Side-chain replacements in a nanobody against NADH-quinone oxidoreductase

The target is NADH-quinone oxidoreductase from Bacteroidota, possibly a single domain of it.

Target sequence: MLNRQELTDIIRAIEPEAQFPEGTQLIEVVVPSEKLFALVEKLKSEPTTAFDYLVDETAVDFLTHMTMVYHLDSTKYRHLIVLKTMLTDRETPAIDSLTSLYPTAEFFEREVFDLFGIRFNNHPNLKRLYMEDDYGYPLRKDFRDEINIIER

Starting nanobody sequence: QVQLQESGGGLVQAGGSLRLSCAASGRTFSIYSMGWFRQAPGKEREFVTAIFILSGGTNYADSVKGRFTISRDNAKNTAYLQMNSLKPEDTAVYYCAGRVILRGGDLVSSLYWGQGTQVTVSS

The predicted pose of the binder on its target:
């Protein structure tokens, strides 16, 4: 039952470093990558936010950095938000796993690892989903393969 | 927008078979993976299987290995789930999911869900 301002105020109170880009259809929340797990944990457990549903977990490669993108919703309140965090280390990108909070994160994070090469700390079974171990990460913007599976 | 439409659900006796289909349609897009999740009453949605469209690489949840087979028809943007040796614990709403790259600029992957199809396995 929270409006946009009320939800934003609660999120900012939990994580003062959270930023809220303007002009978006959904509330977008940008946080430092090291703060993501704690924010999500709190948003799930707080009765007034009750973000119990991880709708999607994916990534975008911008060449200079990668951004993790999370869609979180409440099955009780239906107030969908988008969480984003920048991973500036493209050589060894990593972030804490959400598998302890959402069972579906196990699959999403294996898919992101397989396709982008982002590692997830504390994931119980982080291994490639589709590709052999020696294959590259086909959704990275600088990926090249003789077949060129993804064109840009 | 991209839309995913499941079909093929229904009632079947234990030991029987069903074949689910998931067809993707909509604006210009490239699908790079498709899969199935299921949700039984009172339980959280769980992964069943997925396929990477270009390579054909597949993954299966342990509970369905050897009984379920995912396949694809890339020309039709369709994935199929052949479910054999069905058990009462397979009873659930089955959701198709697809990862789509929308054309027209930066590579942006988006997850799309179907509306679900009921599978009921009677004992």
């Amino acid at each position: 039952m929270l409006n946009r301002q009320e939800l934003t105020d609660i999120i900012r109170a939990i994580e003062p470093e959270a930023q809220f880009p303007e002009g978006t259809q959904l509330i977008e929340v940008v946080v430092p990558s090291e703060k993501l797990f704690a924010l999500v944990e709190k948003l799930k457990s707080e009765p007034t936010t009750a973000f119990d549903y991880l709708v999607d977990e994916t990534a975008v490669d911008f060449l200079t950095h990668m951004t993790m993108v999370y869609h979180l919703d409440s099955t009780k309140y239906r107030h969908l938000i988008v969480l984003k965090t920048m991973l500036t280390d493209r050589e060894t990108p990593a972030i804490d796993s959400l598998t302890s909070l959402y069972p579906t994160a196990e699959f999403f994070e294996r898919e992101v690892f397989d396709l982008f090469g982002i590692r997830f700390n504390n994931h119980p079974n982080l291994k490639r989903l589709y590709m052999e171990d020696d294959y590259g990460y086909p959704l990275r913007k600088d990926f090249r393969d003789e077949i060129n599976i993804i064109e840009r | 927008q991209v839309q995913l439409q499941e079909s093929g659900g229904g009632l079947v006796q234990a030991g029987g078979s069903l074949r689910l289909s998931c067809a993707a349609s909509g604006r210009t897009f490239s699908i790079y993976s498709m899969g199935w999740f299921r949700q039984a009453p009172g339980k959280e949605r769980e992964f069943v299987t997925a396929i990477f469209i270009l390579s054909g690489g597949t993954n299966y949840a342990d509970s369905v290995k050897g009984r379920f087979t995912i396949s694809r028809d890339n020309a039709k943007n369709t994935a199929y789930l052949q479910m054999n040796s069905l058990k009462p614990e397979d009873t659930a709403v089955y959701y198709c999911a697809g990862r789509v790259i929308l054309r027209g600029g930066d590579l942006v992957s988006s997850l799309y869900w179907g509306q679900g199809t009921q599978v009921t396995v009677s004992s």

All structures and binding effects described here were predicted by computation, and none was measured.

The first variant changed the nanobody's Leu107 to Ile in CDR3 (numbering is sequential along each chain). The modelled interaction was about as strong as that of the starting design, which remained the reference. Leucine had rested against the target's Arg152, whereas isoleucine only grazed its Val60, suggesting that the Arg152 contact was dispensable.

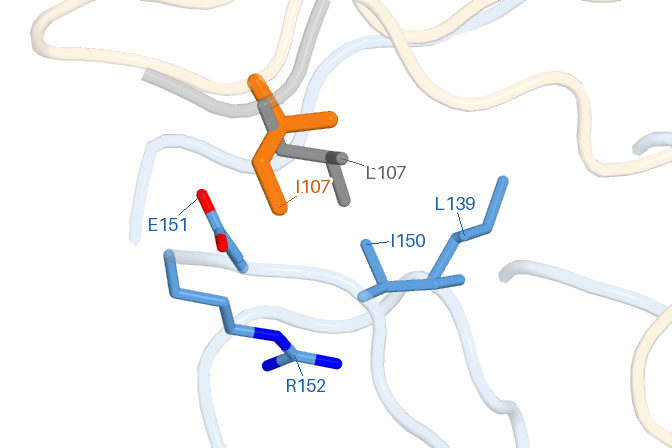
Leu107 to Ile near the target's Leu139, Ile150 and Arg152, with the old side chain gray, the new one orange and target residues blue. Dashes in these pictures mark polar contacts in a single prediction; some don't hold up in repeat predictions, and the text doesn't count them.

Changing Gly105 to Asp, also in CDR3, left the prediction level with the reference. Neither residue held a lasting contact with the target, so the added negative charge apparently found no partner.

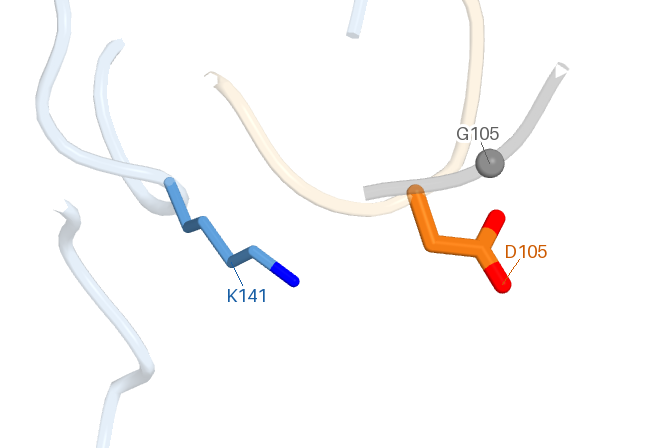
Gly105 to Asp, with the target's Lys141.

Next came Leu107 to Tyr, with no clear change in the modelled interaction. The larger ring kept the contact with the target's Arg152 and also reached Arg140 and Lys141. In the nanobody framework, Phe37 met the target's Thr104 and Trp113 hydrogen-bonded to its Val55 backbone. These extra contacts brought no predicted advantage, and the reference stayed.

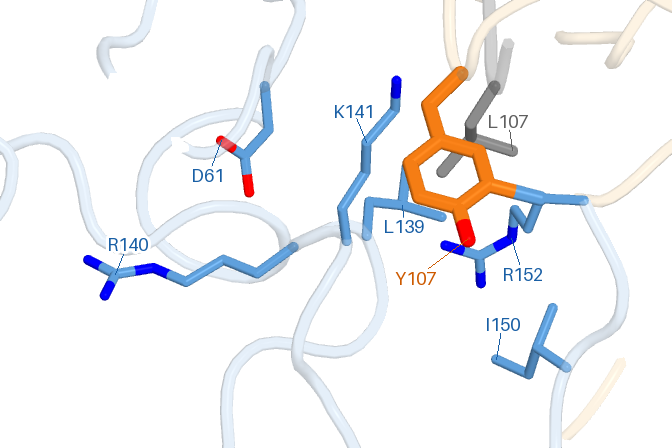
Leu107 to Tyr beside the target's Arg140, Lys141 and Arg152.

Replacing Leu107 with Met also produced a tie in the prediction. The flexible side chain lay against the target's Leu139 instead of Arg152. Position 107 thus seemed to accept hydrophobic residues of several shapes.

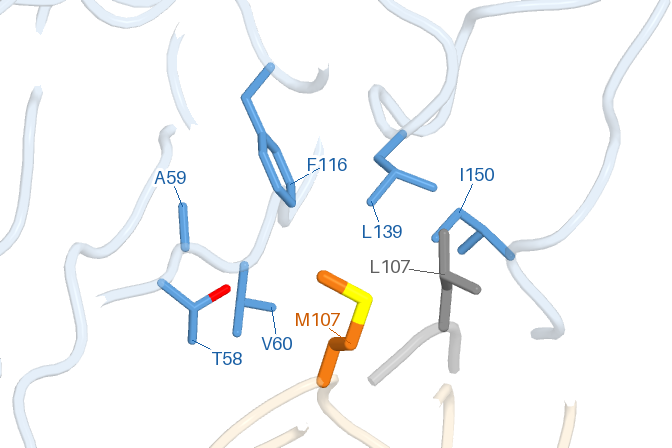
Leu107 to Met, with the old binder overlaid on the new pose, near the target's Val60, Phe116 and Leu139.

With Ile101 changed to Thr in CDR3, the modelled interaction held steady. The smaller, more polar threonine gave up isoleucine's contact with the target's Leu139, which seemingly contributed little in this design.

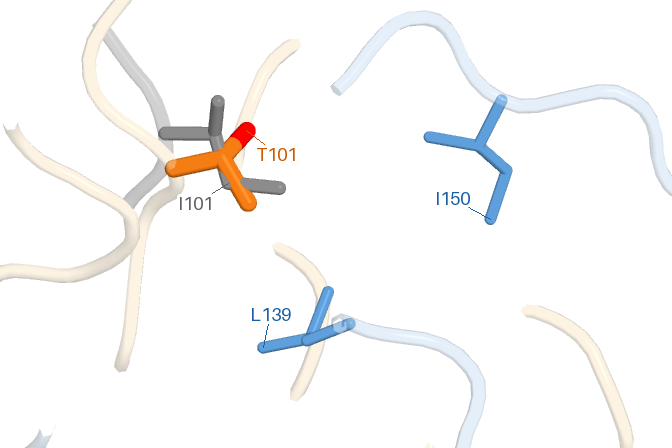
Ile101 to Thr beside the target's Leu139 and Ile150.

The variant with Arg99 changed to Ala in CDR3 came out far behind in the prediction. Arginine had formed salt bridges with the target's Asp56 and Glu111, and without it the nanobody could not be placed reliably. A long, positive side chain between these two acids probably anchors the interface, and Arg99 was retained.

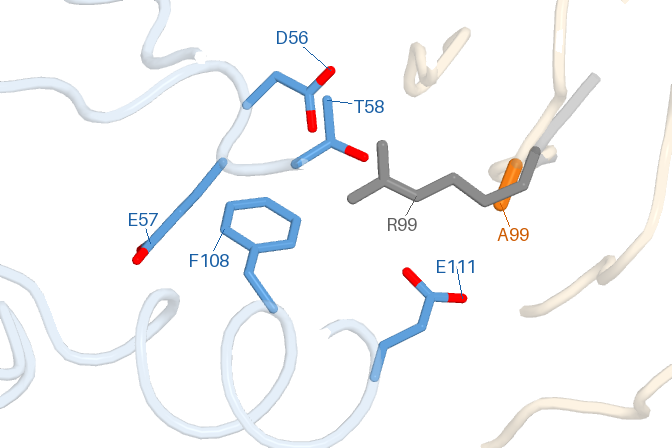
Arg99 to Ala, overlaid on the earlier design's pose, with the target's Asp56, Phe108 and Glu111.

One variant combined Leu54 to Arg in CDR2 with Leu107 to Tyr and Ser110 to Asn in CDR3. It came out ahead in the prediction and became the reference. Position 54 lost its contact with the target's Ile149, Tyr107 left Arg152 and only brushed Val60, and Asn110 made a faint new contact with Asp56. These contacts do not explain the gain. Tyr107 alone had been neutral, and no single replacement can be credited.

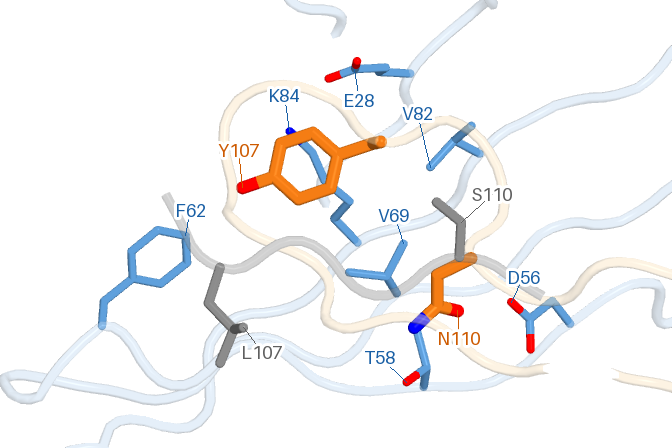
Leu107 to Tyr and Ser110 to Asn, with the old binder overlaid on the new pose, near the target's Asp56, Thr58 and Phe62.

When Tyr107 to Phe, Val108 to Gln and Asn110 to Ser were made together in CDR3, the modelled interaction got weaker. Phe107 settled against the target's Leu139 and Lys141, Gln108 reached Val60 where valine had made no lasting contact, and Ser110 skimmed Asp56 as asparagine had. The added contacts leave the loss unexplained, and all three replacements were dropped.

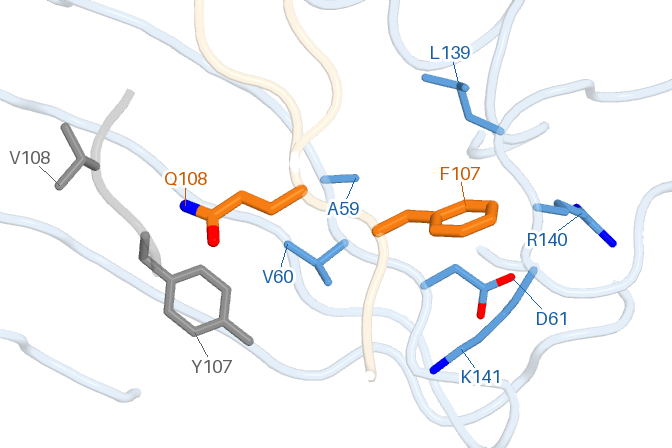
Tyr107 to Phe and Val108 to Gln, with the old binder overlaid on the new pose, near the target's Val60, Leu139 and Lys141.

Changing Ser55 to Arg in CDR2 made the modelled interaction stronger. Serine had not engaged the target, but arginine formed a salt bridge with Glu132, hydrogen-bonded to Tyr135 and lay against both that ring and Met131. The nanobody's Asn110 also met the target's Thr58. Arginine's reach and charge plausibly accounted for the gain at this stage, and the variant became the reference.

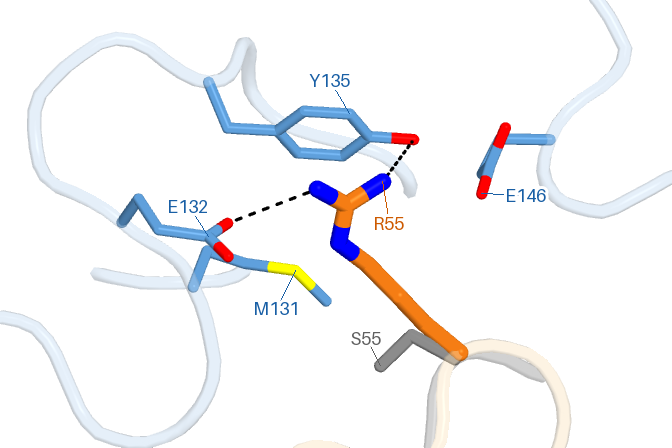
Ser55 to Arg beside the target's Met131, Glu132 and Tyr135.

Phe52 to Glu, in CDR2, came out ahead in the prediction and was carried forward. Phenylalanine had touched the target's Leu115, Tyr130 and Met131, while glutamate kept only Tyr130 and the nanobody repositioned. Its Tyr32 traded the target's Leu139 for Tyr130, Phe37 reached Thr104, and Arg45 hydrogen-bonded to Tyr53. The hydrogen bond from its Ser33 to the target's Glu111 disappeared, as did Arg55's contact with Met131. Since glutamate made no salt bridge, the benefit may have come from a better overall fit once the ring was gone.

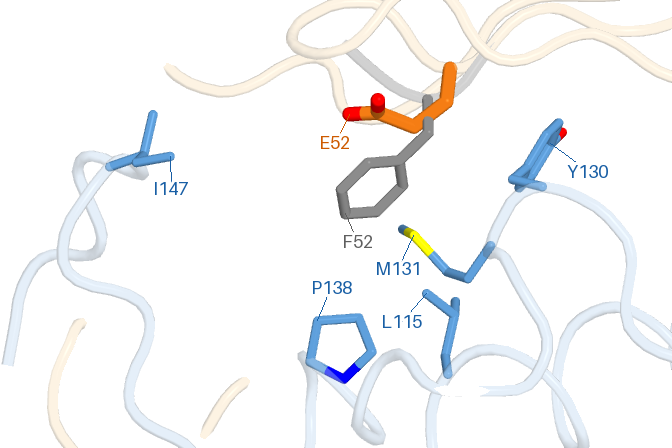
Phe52 to Glu near the target's Leu115, Tyr130 and Met131.

The modelled interaction got stronger with Gly104 changed to Val in CDR3, giving a new reference. Neither residue engaged the target. Elsewhere, the nanobody's Phe37 gained the target's Phe108 and Asp106 gained Val60, while Arg54 lost a hydrogen bond to the Ile149 backbone. Valine restricts a backbone more than glycine does, so it may have acted indirectly by shaping the loop.

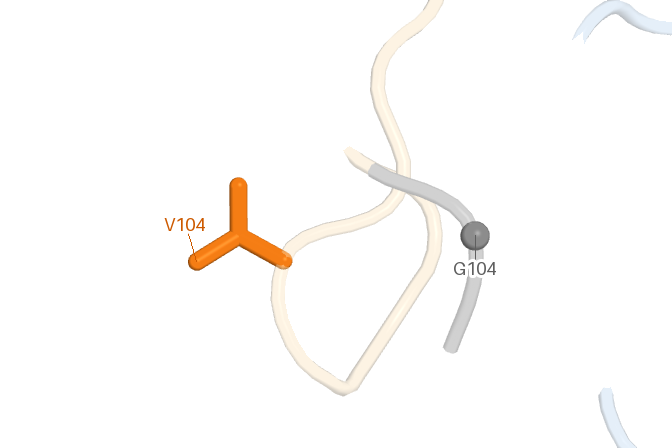
Gly104 to Val, with the old binder overlaid on the new pose and no target residue close enough to draw.

Returning Glu52 to Phe put the variant far behind in the prediction. The ring touched the target's Leu115, Met131 and Ile150 as well as Tyr130, and the nanobody moved again. Its Ala50 gained the target's Tyr130 and Arg55 regained Met131, but Tyr32 swung from Tyr130 back to Leu139, and Phe37 lost Thr104 and Phe108. The ring's local contacts apparently came at the expense of the wider fit, so Glu52 stayed.

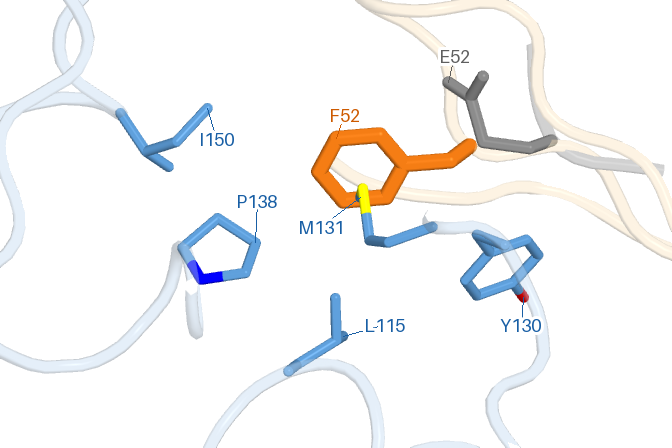
Glu52 to Phe among the target's Leu115, Tyr130, Met131 and Ile150.

Arg54 to Gln and Gly57 to Arg in CDR2, together with Gly105 to Ile in CDR3, left the modelled interaction essentially unchanged. Position 54 lost a hydrogen bond to the target's Asn148 backbone. Where glycine had only grazed the target's Tyr130, Arg57 leaned on it, hydrogen-bonded to its backbone and formed a salt bridge with Glu132. Position 105 stayed in marginal contact with the target's Lys141. Gains and losses may have cancelled, and none of the three was kept.

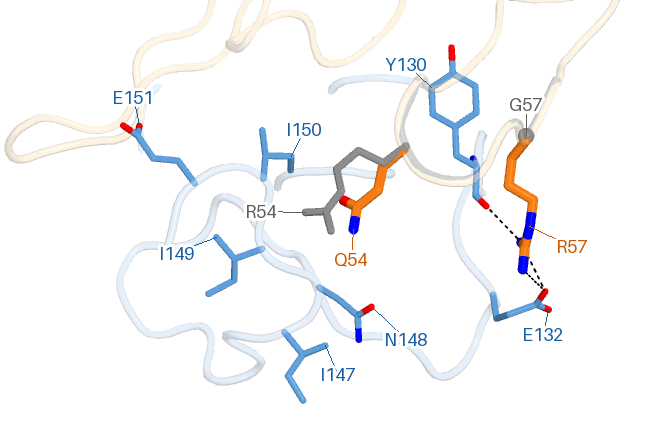
Arg54 to Gln and Gly57 to Arg near the target's Tyr130, Glu132 and Asn148.

Another variant joined Ser33 to Arg in CDR1, Asn59 to Ser in CDR2 and Tyr107 to Phe in CDR3. The modelled interaction got much weaker, and the set was discarded. Serine 33 had only brushed the target's Glu111 and Tyr130; arginine pressed against both and Phe107, forming a salt bridge with Glu111. Ser59 kept the target's Leu129 but lost the hydrogen bond to Arg110, and the nanobody's Phe107 lost tyrosine's contacts with Leu139 and Ile150. Its Arg55 gained the target's Tyr135, but Arg99, Ile101 and Asp106 lost packing against Glu111, Ile150 and Val60, respectively. Arg33 may have crowded Arg99, though the three effects cannot be separated.

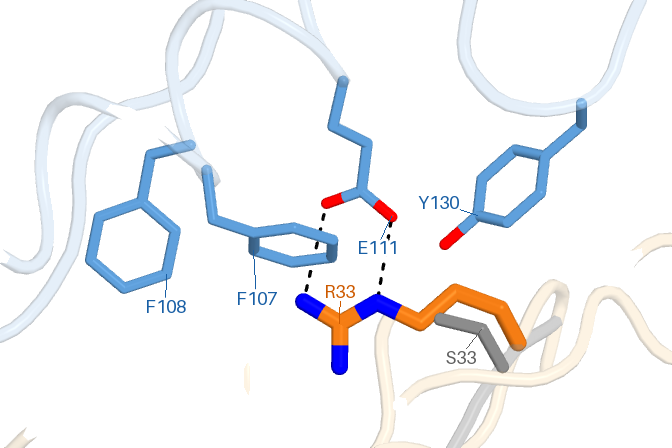
Ser33 to Arg beside the target's Phe107, Glu111 and Tyr130.

Tyr32 to Leu, in CDR1, came out behind in the prediction and was not kept. Leucine held the target's Leu115 and Ile149 and picked up Leu139, but lost Tyr130 and Ile150. Although the nanobody's Ala50 and Glu52 gained contacts, its Phe37 lost the target's Phe108, Glu44 its salt bridge with Lys44, and Arg45 its packing against Tyr53. Tyrosine's broad ring probably spans this hydrophobic patch better and helps seat the framework.

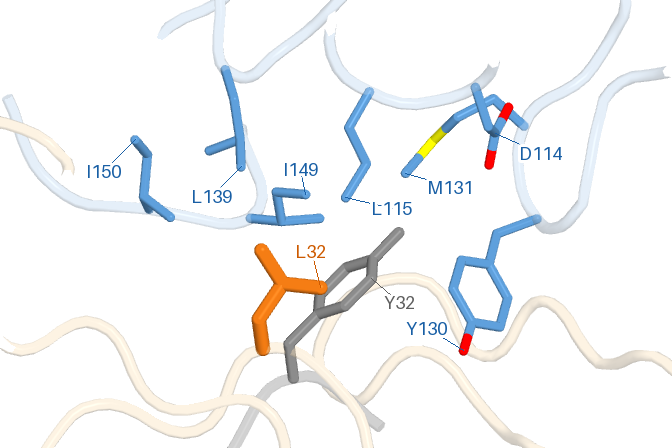
Tyr32 to Leu among the target's Leu115, Tyr130, Leu139, Ile149 and Ile150.

Changing Ser109 to Leu in CDR3 made little difference to the prediction, and serine stayed. Leucine still touched the target's Thr58 and added Phe116 and Leu139, but could not make serine's hydrogen bond to Thr58. The backbone hydrogen bond from the nanobody's Leu111 to the target's Asp56 also vanished. New hydrophobic contact seems to have roughly offset the polar losses.

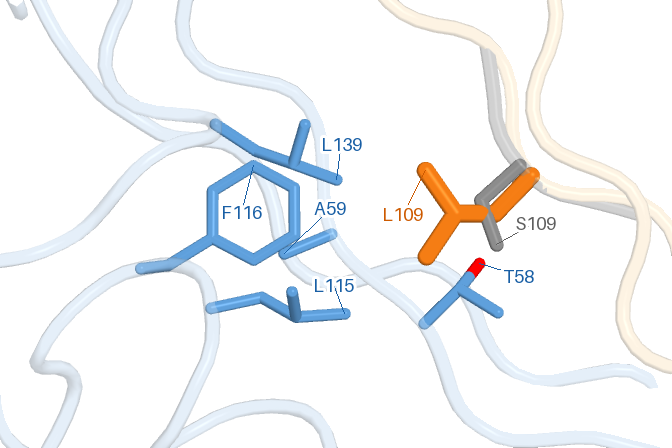
Ser109 to Leu near the target's Thr58, Phe116 and Leu139.

The variant with Phe29 changed to Val in CDR1 drew level with the reference in the prediction. Both side chains merely skimmed the target's Glu151, so size probably mattered little at this peripheral position.

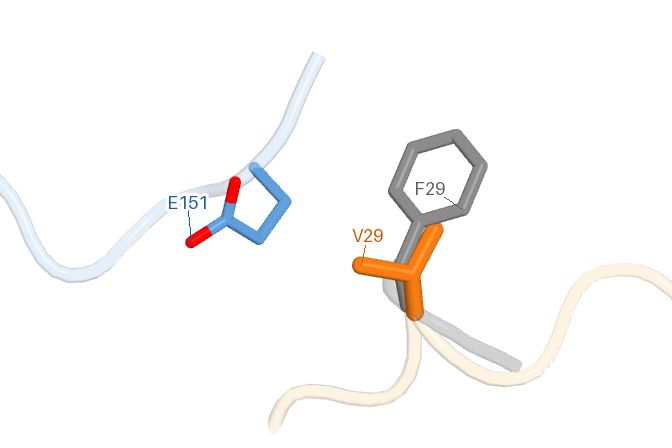
Phe29 to Val, with the target's Glu151.

Replacing Arg55 with Trp in CDR2 left the modelled interaction much as it was. In this reference, arginine touched only the target's Ile149, and tryptophan made no lasting contact. The earlier salt bridge with Glu132 was already absent, which may explain why the charge could be spared.

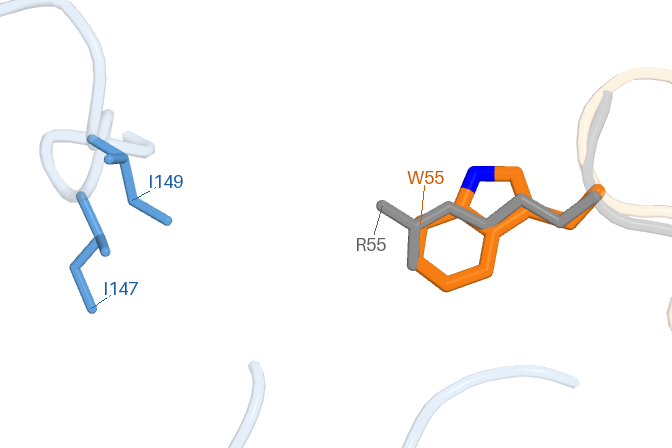
Arg55 to Trp near the target's Ile147 and Ile149.

The best design overall carried Phe52 to Glu, Leu54 to Arg, Ser55 to Arg, Gly104 to Val, Leu107 to Tyr and Ser110 to Asn. It came out far ahead of the starting nanobody in the prediction, with a confidently modelled interface.

Final nanobody sequence: QVQLQESGGGLVQAGGSLRLSCAASGRTFSIYSMGWFRQAPGKEREFVTAIEIRRGGTNYADSVKGRFTISRDNAKNTAYLQMNSLKPEDTAVYYCAGRVILRVGDYVSNLYWGQGTQVTVSS

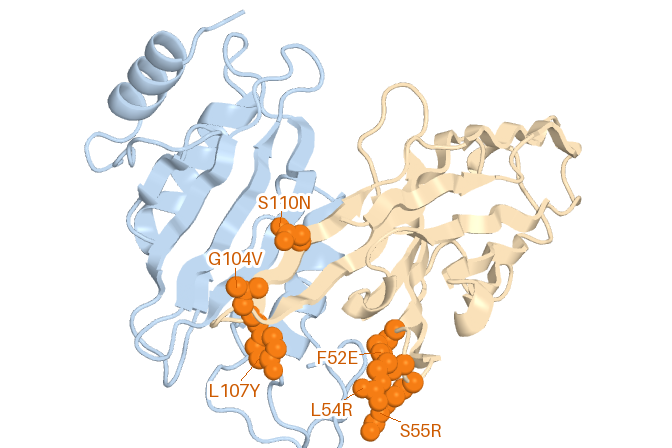
The final complex, with the target pale blue, the nanobody pale orange and side chains that differ from the start as orange spheres.

Against this target, the predictions favor a long, positive side chain at nanobody position 99, bridging the target's Asp56 and Glu111. They prefer tyrosine to leucine at 32, covering the target's Leu115, Tyr130, Ile149 and Ile150. They also prefer glutamate to phenylalanine at 52 and valine to glycine at 104, both probably for indirect reasons. Arginine at 55 helped when it reached the target's Glu132, but was replaceable in the final pose.

Other parts of the modelled interface were not tested singly. The nanobody's aromatic Phe37 and Phe47 cover the target's Phe107, its acidic Glu44 and Asp106 pair with Lys44 and Lys141, and its polar Arg45 and Asn59 hydrogen-bond to Tyr53 and Arg110. Positions 29, 101, 105, 107 and 109 tolerated the single replacements tried. The predictions argue against stripping the side chain from 99, restoring phenylalanine at 52 or shrinking 32 to leucine, and against judging any replacement only by the contacts it adds.